Interviewer: How does a binder grip a sheet where oily side chains lie exposed among arginines, beside a helix carrying both charges? That is the problem on cyanobacterial small ribosomal subunit protein bS6.

The target: MIQSYETMYILRPDLAEERVGNQILKYRELLESYGATAMEIQNRGKRRLAYPIQKFQDGIYVQMNFDVTGEAIAPMERAMRLSEEVMRFMTLLSPRPKESAPVEA

The starting nanobody: QVQLVESGGGMVQPGGSLRLSCAASGFTFSDSYMSWVRRAPGKGPEWVSDITAFTGATYYADSVKGRFTISRDNAKNTLYLQMNSLKPEDTALYYCVKADGLLPDDGSSWGQGTQVTVSS

Designer: It must cover nonpolar surface while leaving polar groups a partner or access to water. All structures and outcomes here are computed, with no binder made or tested. Numbering runs sequentially along each chain, not by an antibody scheme.

Interviewer: Take F54→Y in the binder's CDR2. The phenylalanine rests against target Y5, I73, T91 and L92.

Designer: Predicted binding is stronger, so this variant becomes the reference, the design we build on and compare against. Tyrosine keeps those contacts except L92. Its hydroxyl shows no hydrogen bond, leaving the gain unexplained.

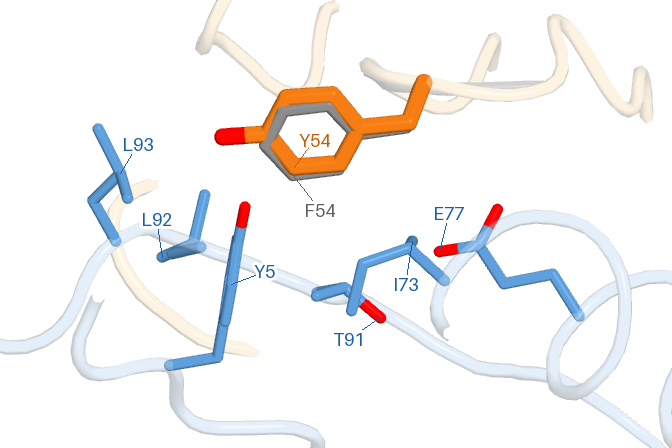
F54→Y near target Y5, I73 and T91, with the old side chain gray, the new one orange and target residues blue. Each close-up shows one of several predicted models, with close polar atoms joined by dashes; a bond that most other predictions lack is treated as absent in the text.

Interviewer: What about Y54→N/G56→R? The tyrosine lies against target Y5, I73 and T91, and the glycine grazes target R81.

Designer: The pair is predicted to be very harmful, and no reliable binding arrangement emerges. Losing the ring could be responsible, as could placing arginine near another positive charge.

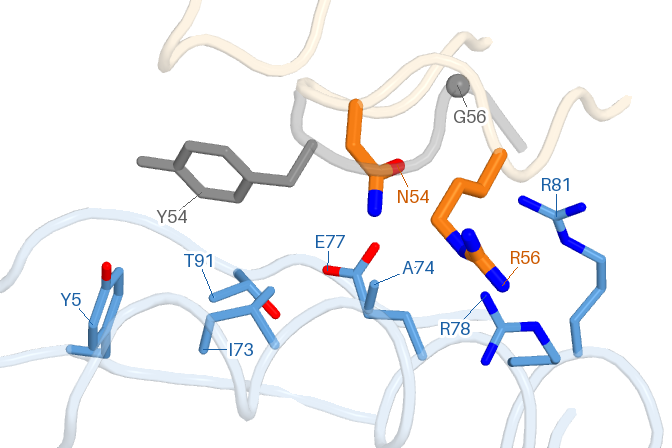
Y54→N/G56→R laid onto the reference pose, near target Y5, I73 and R81.

Interviewer: And D31→W/A53→S? The CDR1 aspartate meets target L93, while the alanine just reaches target T91.

Designer: Predicted binding is much weaker, with the nanobody's placement uncertain. Tryptophan may be too bulky here, but I cannot separate its effect from the serine's.

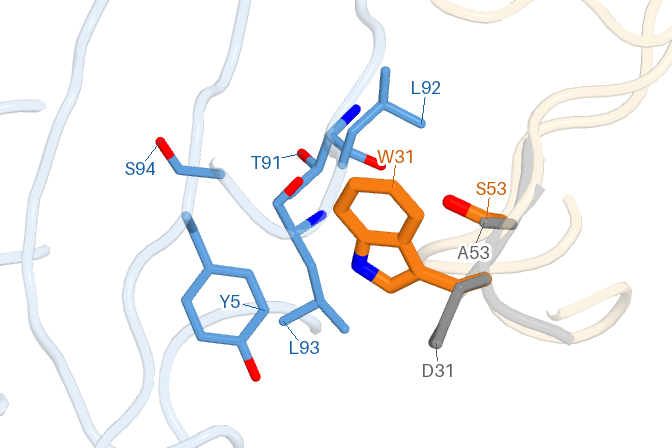
D31→W/A53→S laid onto the reference pose, near target T91 and L93.

Interviewer: In CDR3, D100 brushes target M90 and L92. What does D100→E do?

Designer: It is predicted to be harmless but no help, so the reference stays. Glutamate keeps the charge and the same faint contacts. Binder L103 picks up target R47, without evident benefit.

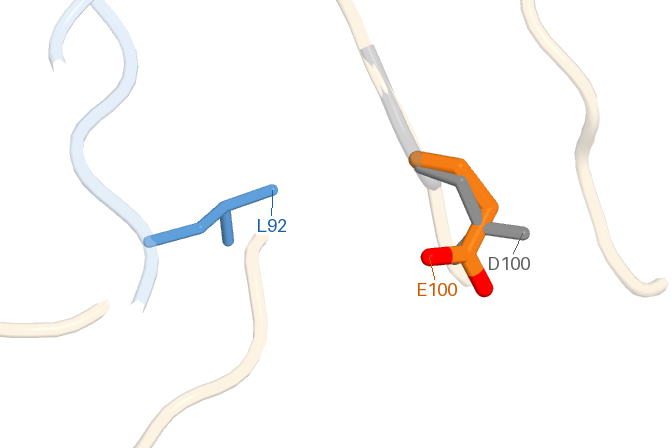
D100→E beside target L92.

Interviewer: Next door, A99 makes only glancing contact with target M90. How does A99→R fare?

Designer: This mutation is predicted to be helpful and joins the reference. Arginine forms a hydrogen bond to target Y51. Its length probably lets it reach a polar partner that alanine cannot use.

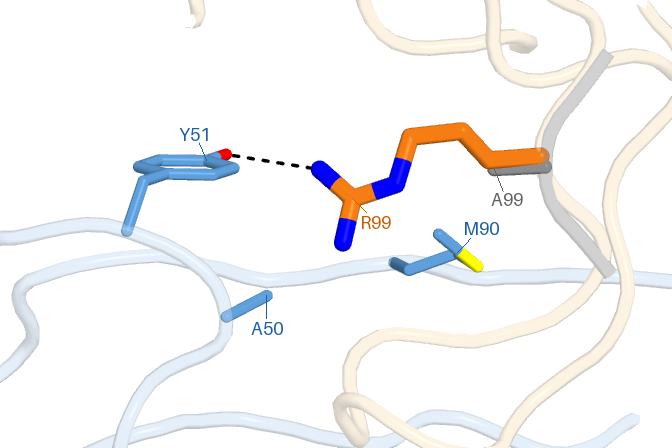
A99→R near target A50, Y51 and M90.

Interviewer: Consider T55→S/D100→E. The threonine touches A74 and hydrogen-bonds to E77 on the target helix, and the aspartate still skims target M90 and L92.

Designer: Predicted binding is stronger, and both mutations carry forward. Serine gives up A74 but keeps a hydrogen bond to E77 and adds one involving the backbone. Binder E100 remains peripheral. Since D100→E alone makes no difference, serine is the likelier contributor, though that comparison lacks the neighboring R99.

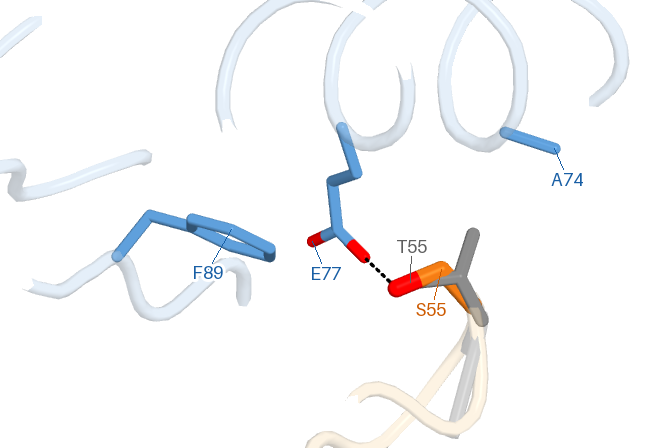
T55→S near target A74, E77 and F89.

Interviewer: Then S55→W/Y59→F? The serine bonds to target E77, and the tyrosine leans on target R88.

Designer: Predicted binding is about the same, so neither is kept. Tryptophan spreads along target A74, E77, R78 and R81, retaining the backbone bond, while phenylalanine meets target R88 and F89. Binder T52 gains a hydrogen bond to target E77. However, binder D50 loses its salt bridge to target R88, and binder P104 leaves target L49. The gains and losses may cancel.

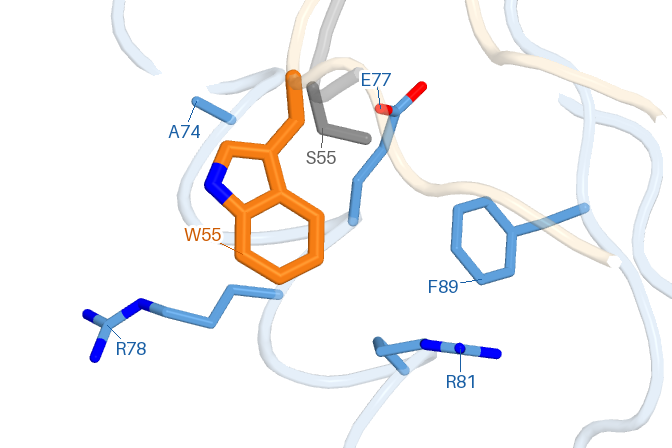
S55→W beside target A74, E77, R78 and R81.

Interviewer: What happens with Y54→G, where the ring sits against target Y5, I73 and T91?

Designer: Predicted binding becomes far weaker, and there is no dependable model of the complex. Glycine offers no side chain to cover that patch and may also loosen the loop.

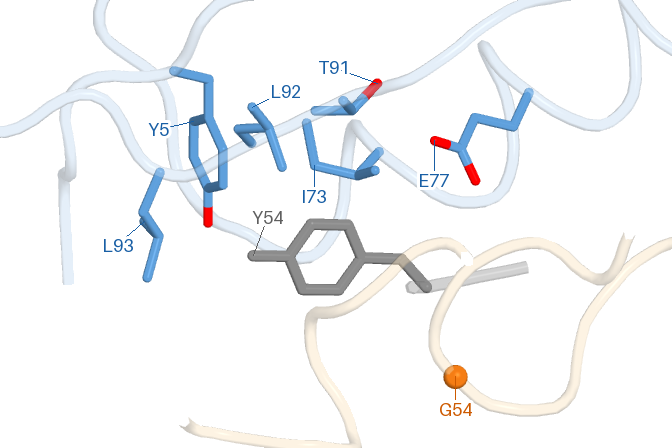
Y54→G near target Y5, I73 and T91.

Interviewer: And R99→S, replacing the arginine bonded to target Y51?

Designer: That is predicted to be very harmful. Serine only grazes target M90 and L92. Hydrogen bonds also disappear between binder D50 and target Y51, and between binder L102 and target Y61. Arginine may help position the surrounding interface, although the starting design makes the D50 bond with alanine here.

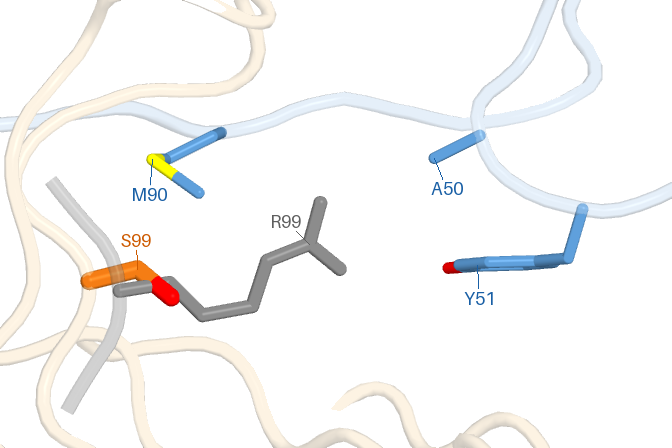
R99→S near target A50, Y51 and M90.

Interviewer: How about Y33→L/A57→T? The CDR1 tyrosine contacts target M90, and the alanine contacts target F89.

Designer: This variant has much weaker predicted binding. Both contacts survive, and threonine adds target R81. Elsewhere, the binder's D50 salt bridge goes, and its L103 and P104 lose target R47 and R48, respectively. Either mutation might alter how the nanobody seats.

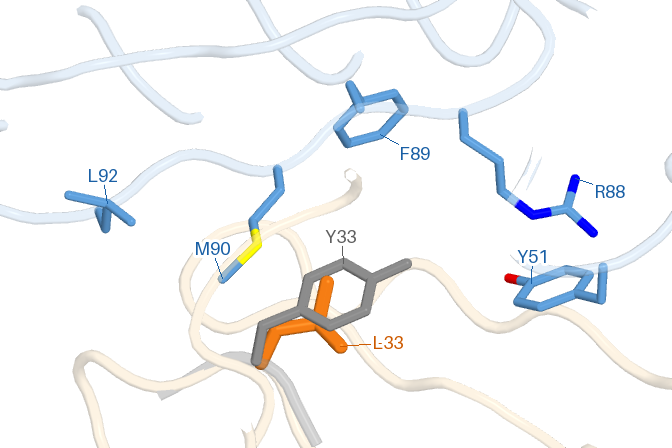
Y33→L near target R88, F89 and M90.

Interviewer: Binder G101 lightly touches target M90. What comes of G101→F?

Designer: It is predicted to be strongly harmful, leaving no trustworthy pose. There may be no room for a ring, or CDR3 may need a backbone bend that glycine adopts easily.

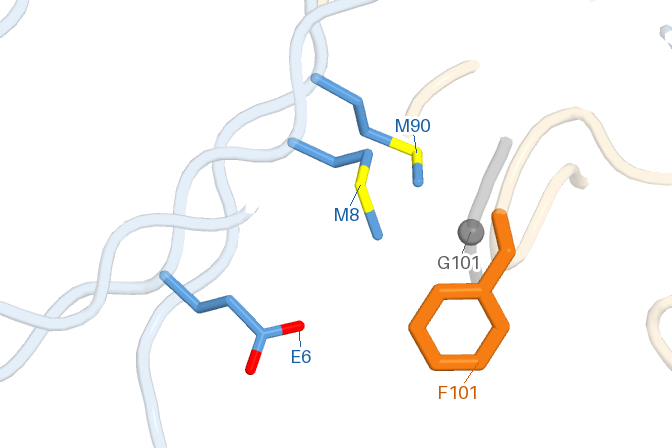
G101→F near target E6, M8 and M90.

Interviewer: Now L102→T. The leucine nestles among target M8, I10, R88, F89 and M90, with a backbone hydrogen bond to target Y61.

Designer: Predicted binding is far weaker. Threonine sits against target E6, M8, M90 and L92, hydrogen-bonding to E6. The loop's other contacts shift too, with binder L103 trading target R47 and Y61 for M8 and R44. A short, polar side chain apparently cannot hold leucine's place, despite the new bond.

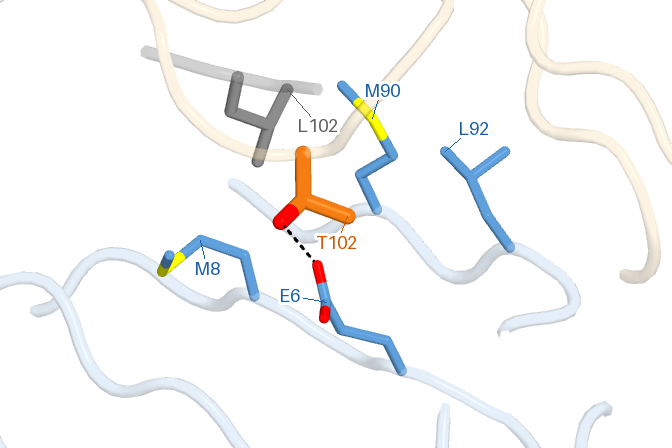
L102→T near target E6, M8, M90 and L92, with the old binder laid onto the new pose.

Interviewer: What of Y33→A, at the tyrosine resting on target M90?

Designer: The change is predicted to be very harmful, and the binding geometry becomes uncertain. As a single mutation, it points to the tyrosine itself. A methyl group probably covers too little of the methionine.

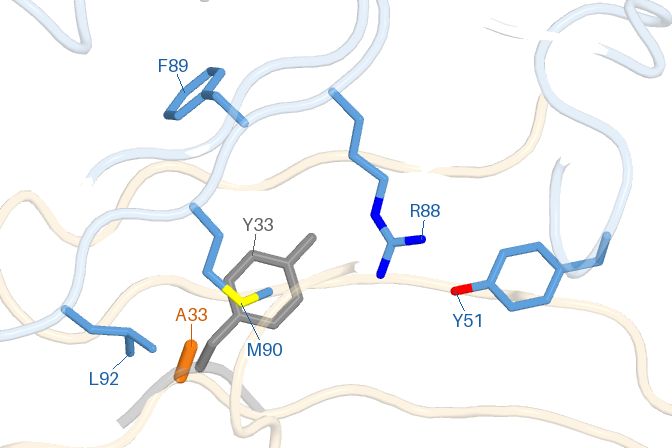
Y33→A near target Y51, F89 and M90.

Interviewer: Binder D50 hydrogen-bonds to target Y51 and pairs with the charge of target R88. What does D50→W do?

Designer: Much weaker binding is predicted, without a credible pose. Tryptophan removes the charge and adds bulk at a polar junction. The S55→W/Y59→F variant loses this salt bridge at no net cost, so crowding or the lost hydrogen bond may matter more.

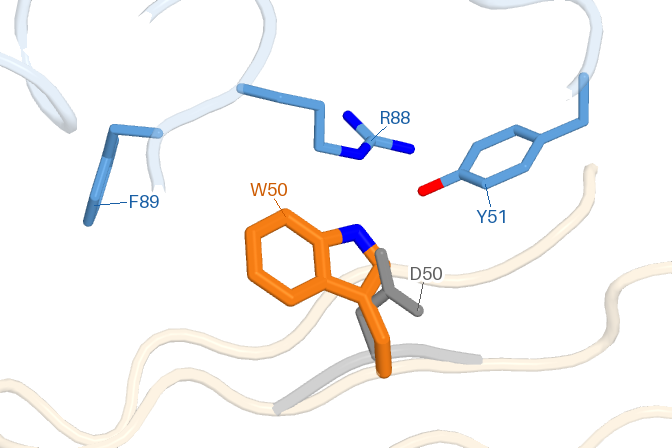
D50→W laid onto the reference pose, near target Y51, R88 and F89.

Interviewer: And L103→G? This leucine lies against target R47 and Y61.

Designer: It is predicted to be harmless, with no gain to displace the reference. Glycine just brushes target A50 and Y61, and binder L102 loses its backbone bond to Y61. Both that bond and the L103 side chain appear dispensable here.

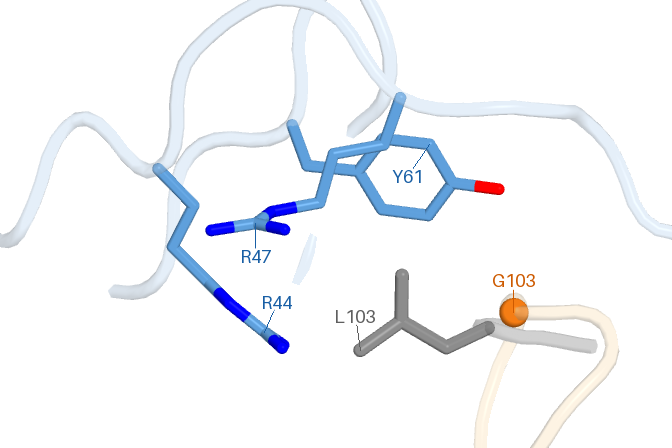
L103→G near target R44, R47 and Y61.

Interviewer: Returning to the tyrosine on target M90, how does Y33→D fare?

Designer: Predicted binding is far weaker, and the nanobody cannot be placed reliably. Aspartate is short and costly to pull out of water, which probably makes it a poor partner for methionine.

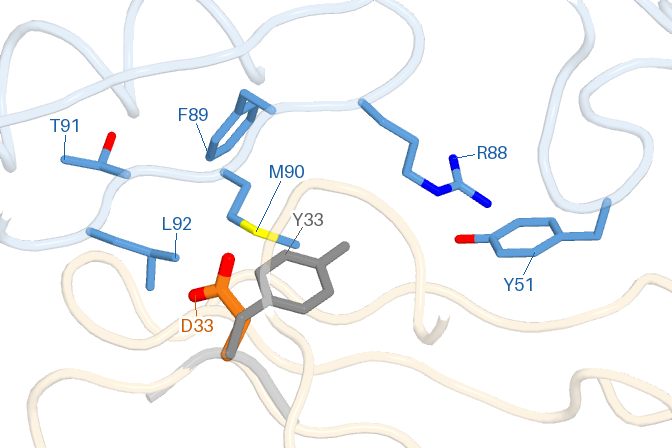
Y33→D laid onto the reference pose, near target R88, F89 and M90.

Interviewer: What about Y54→L, at the contact with target Y5, I73 and T91?

Designer: Leucine is predicted to be very harmful. It keeps I73 and T91 but misses Y5, while binder A57 gains target R81. Phenylalanine and tyrosine both reach Y5, suggesting that an aromatic ring's shape and reach matter beyond oiliness.

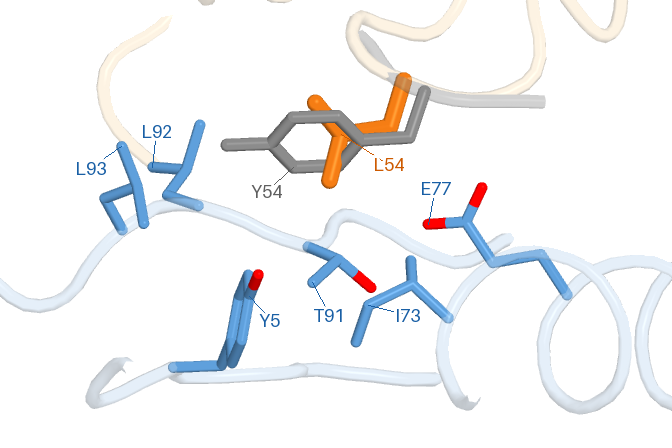
Y54→L near target Y5, I73 and T91.

Interviewer: And L102→V? The leucine contacts target M8, I10, R88, F89 and M90, plus Y61 through a backbone bond.

Designer: Predicted binding is much weaker. Valine lies against target E6, M8, M90 and L92, as threonine does. Binder L103 again leaves target R47 and Y61, and binder D50 loses its salt bridge. Valine is nonpolar, so the shared problem is probably shape: both replacements are shorter than leucine and branch next to the backbone.

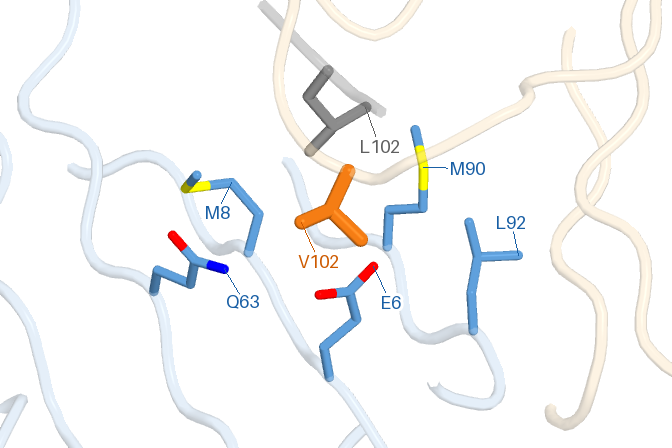
L102→V near target E6, M8, M90 and L92, with the old binder laid onto the new pose.

Interviewer: Which design comes out best overall?

Designer: The one carrying F54→Y/T55→S/A99→R/D100→E. Its predicted binding is far stronger than the starting design's, and its interface is modelled with confidence.

Its sequence: QVQLVESGGGMVQPGGSLRLSCAASGFTFSDSYMSWVRRAPGKGPEWVSDITAYSGATYYADSVKGRFTISRDNAKNTLYLQMNSLKPEDTALYYCVKREGLLPDDGSSWGQGTQVTVSS

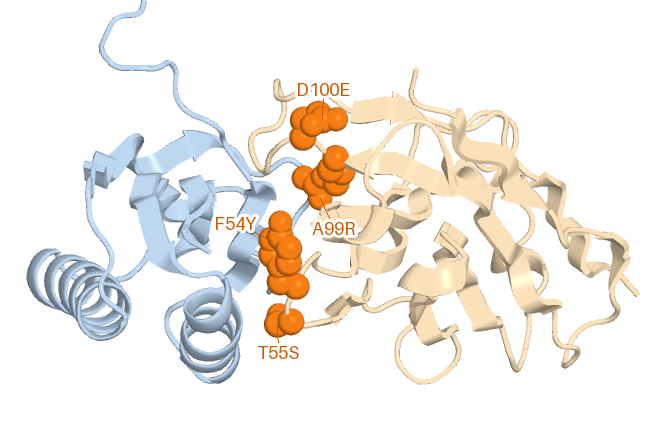
The whole final complex, with the target pale blue, the binder pale orange and side chains that differ from the start as orange spheres.

Interviewer: So what does this target want from a binder?

Designer: The predictions favor well-fitted nonpolar contacts across the sheet: binder L102 among target M8, I10, F89 and M90, binder Y33 on target M90, and an aromatic ring at binder position 54, preferably tyrosine, against target Y5, I73 and T91. Around these, they favor binder D50 and R99 hydrogen-bonding to target Y51, and probably binder S55 bonding to target E77.

They leave room for either acidic residue at binder position 100, glycine at 103, and tryptophan at 55 when paired with phenylalanine at 59. They argue against replacing the rings at 33 and 54 with smaller side chains, putting serine at 99 or valine or threonine at 102, and adding a bulky aromatic at 50 or 101.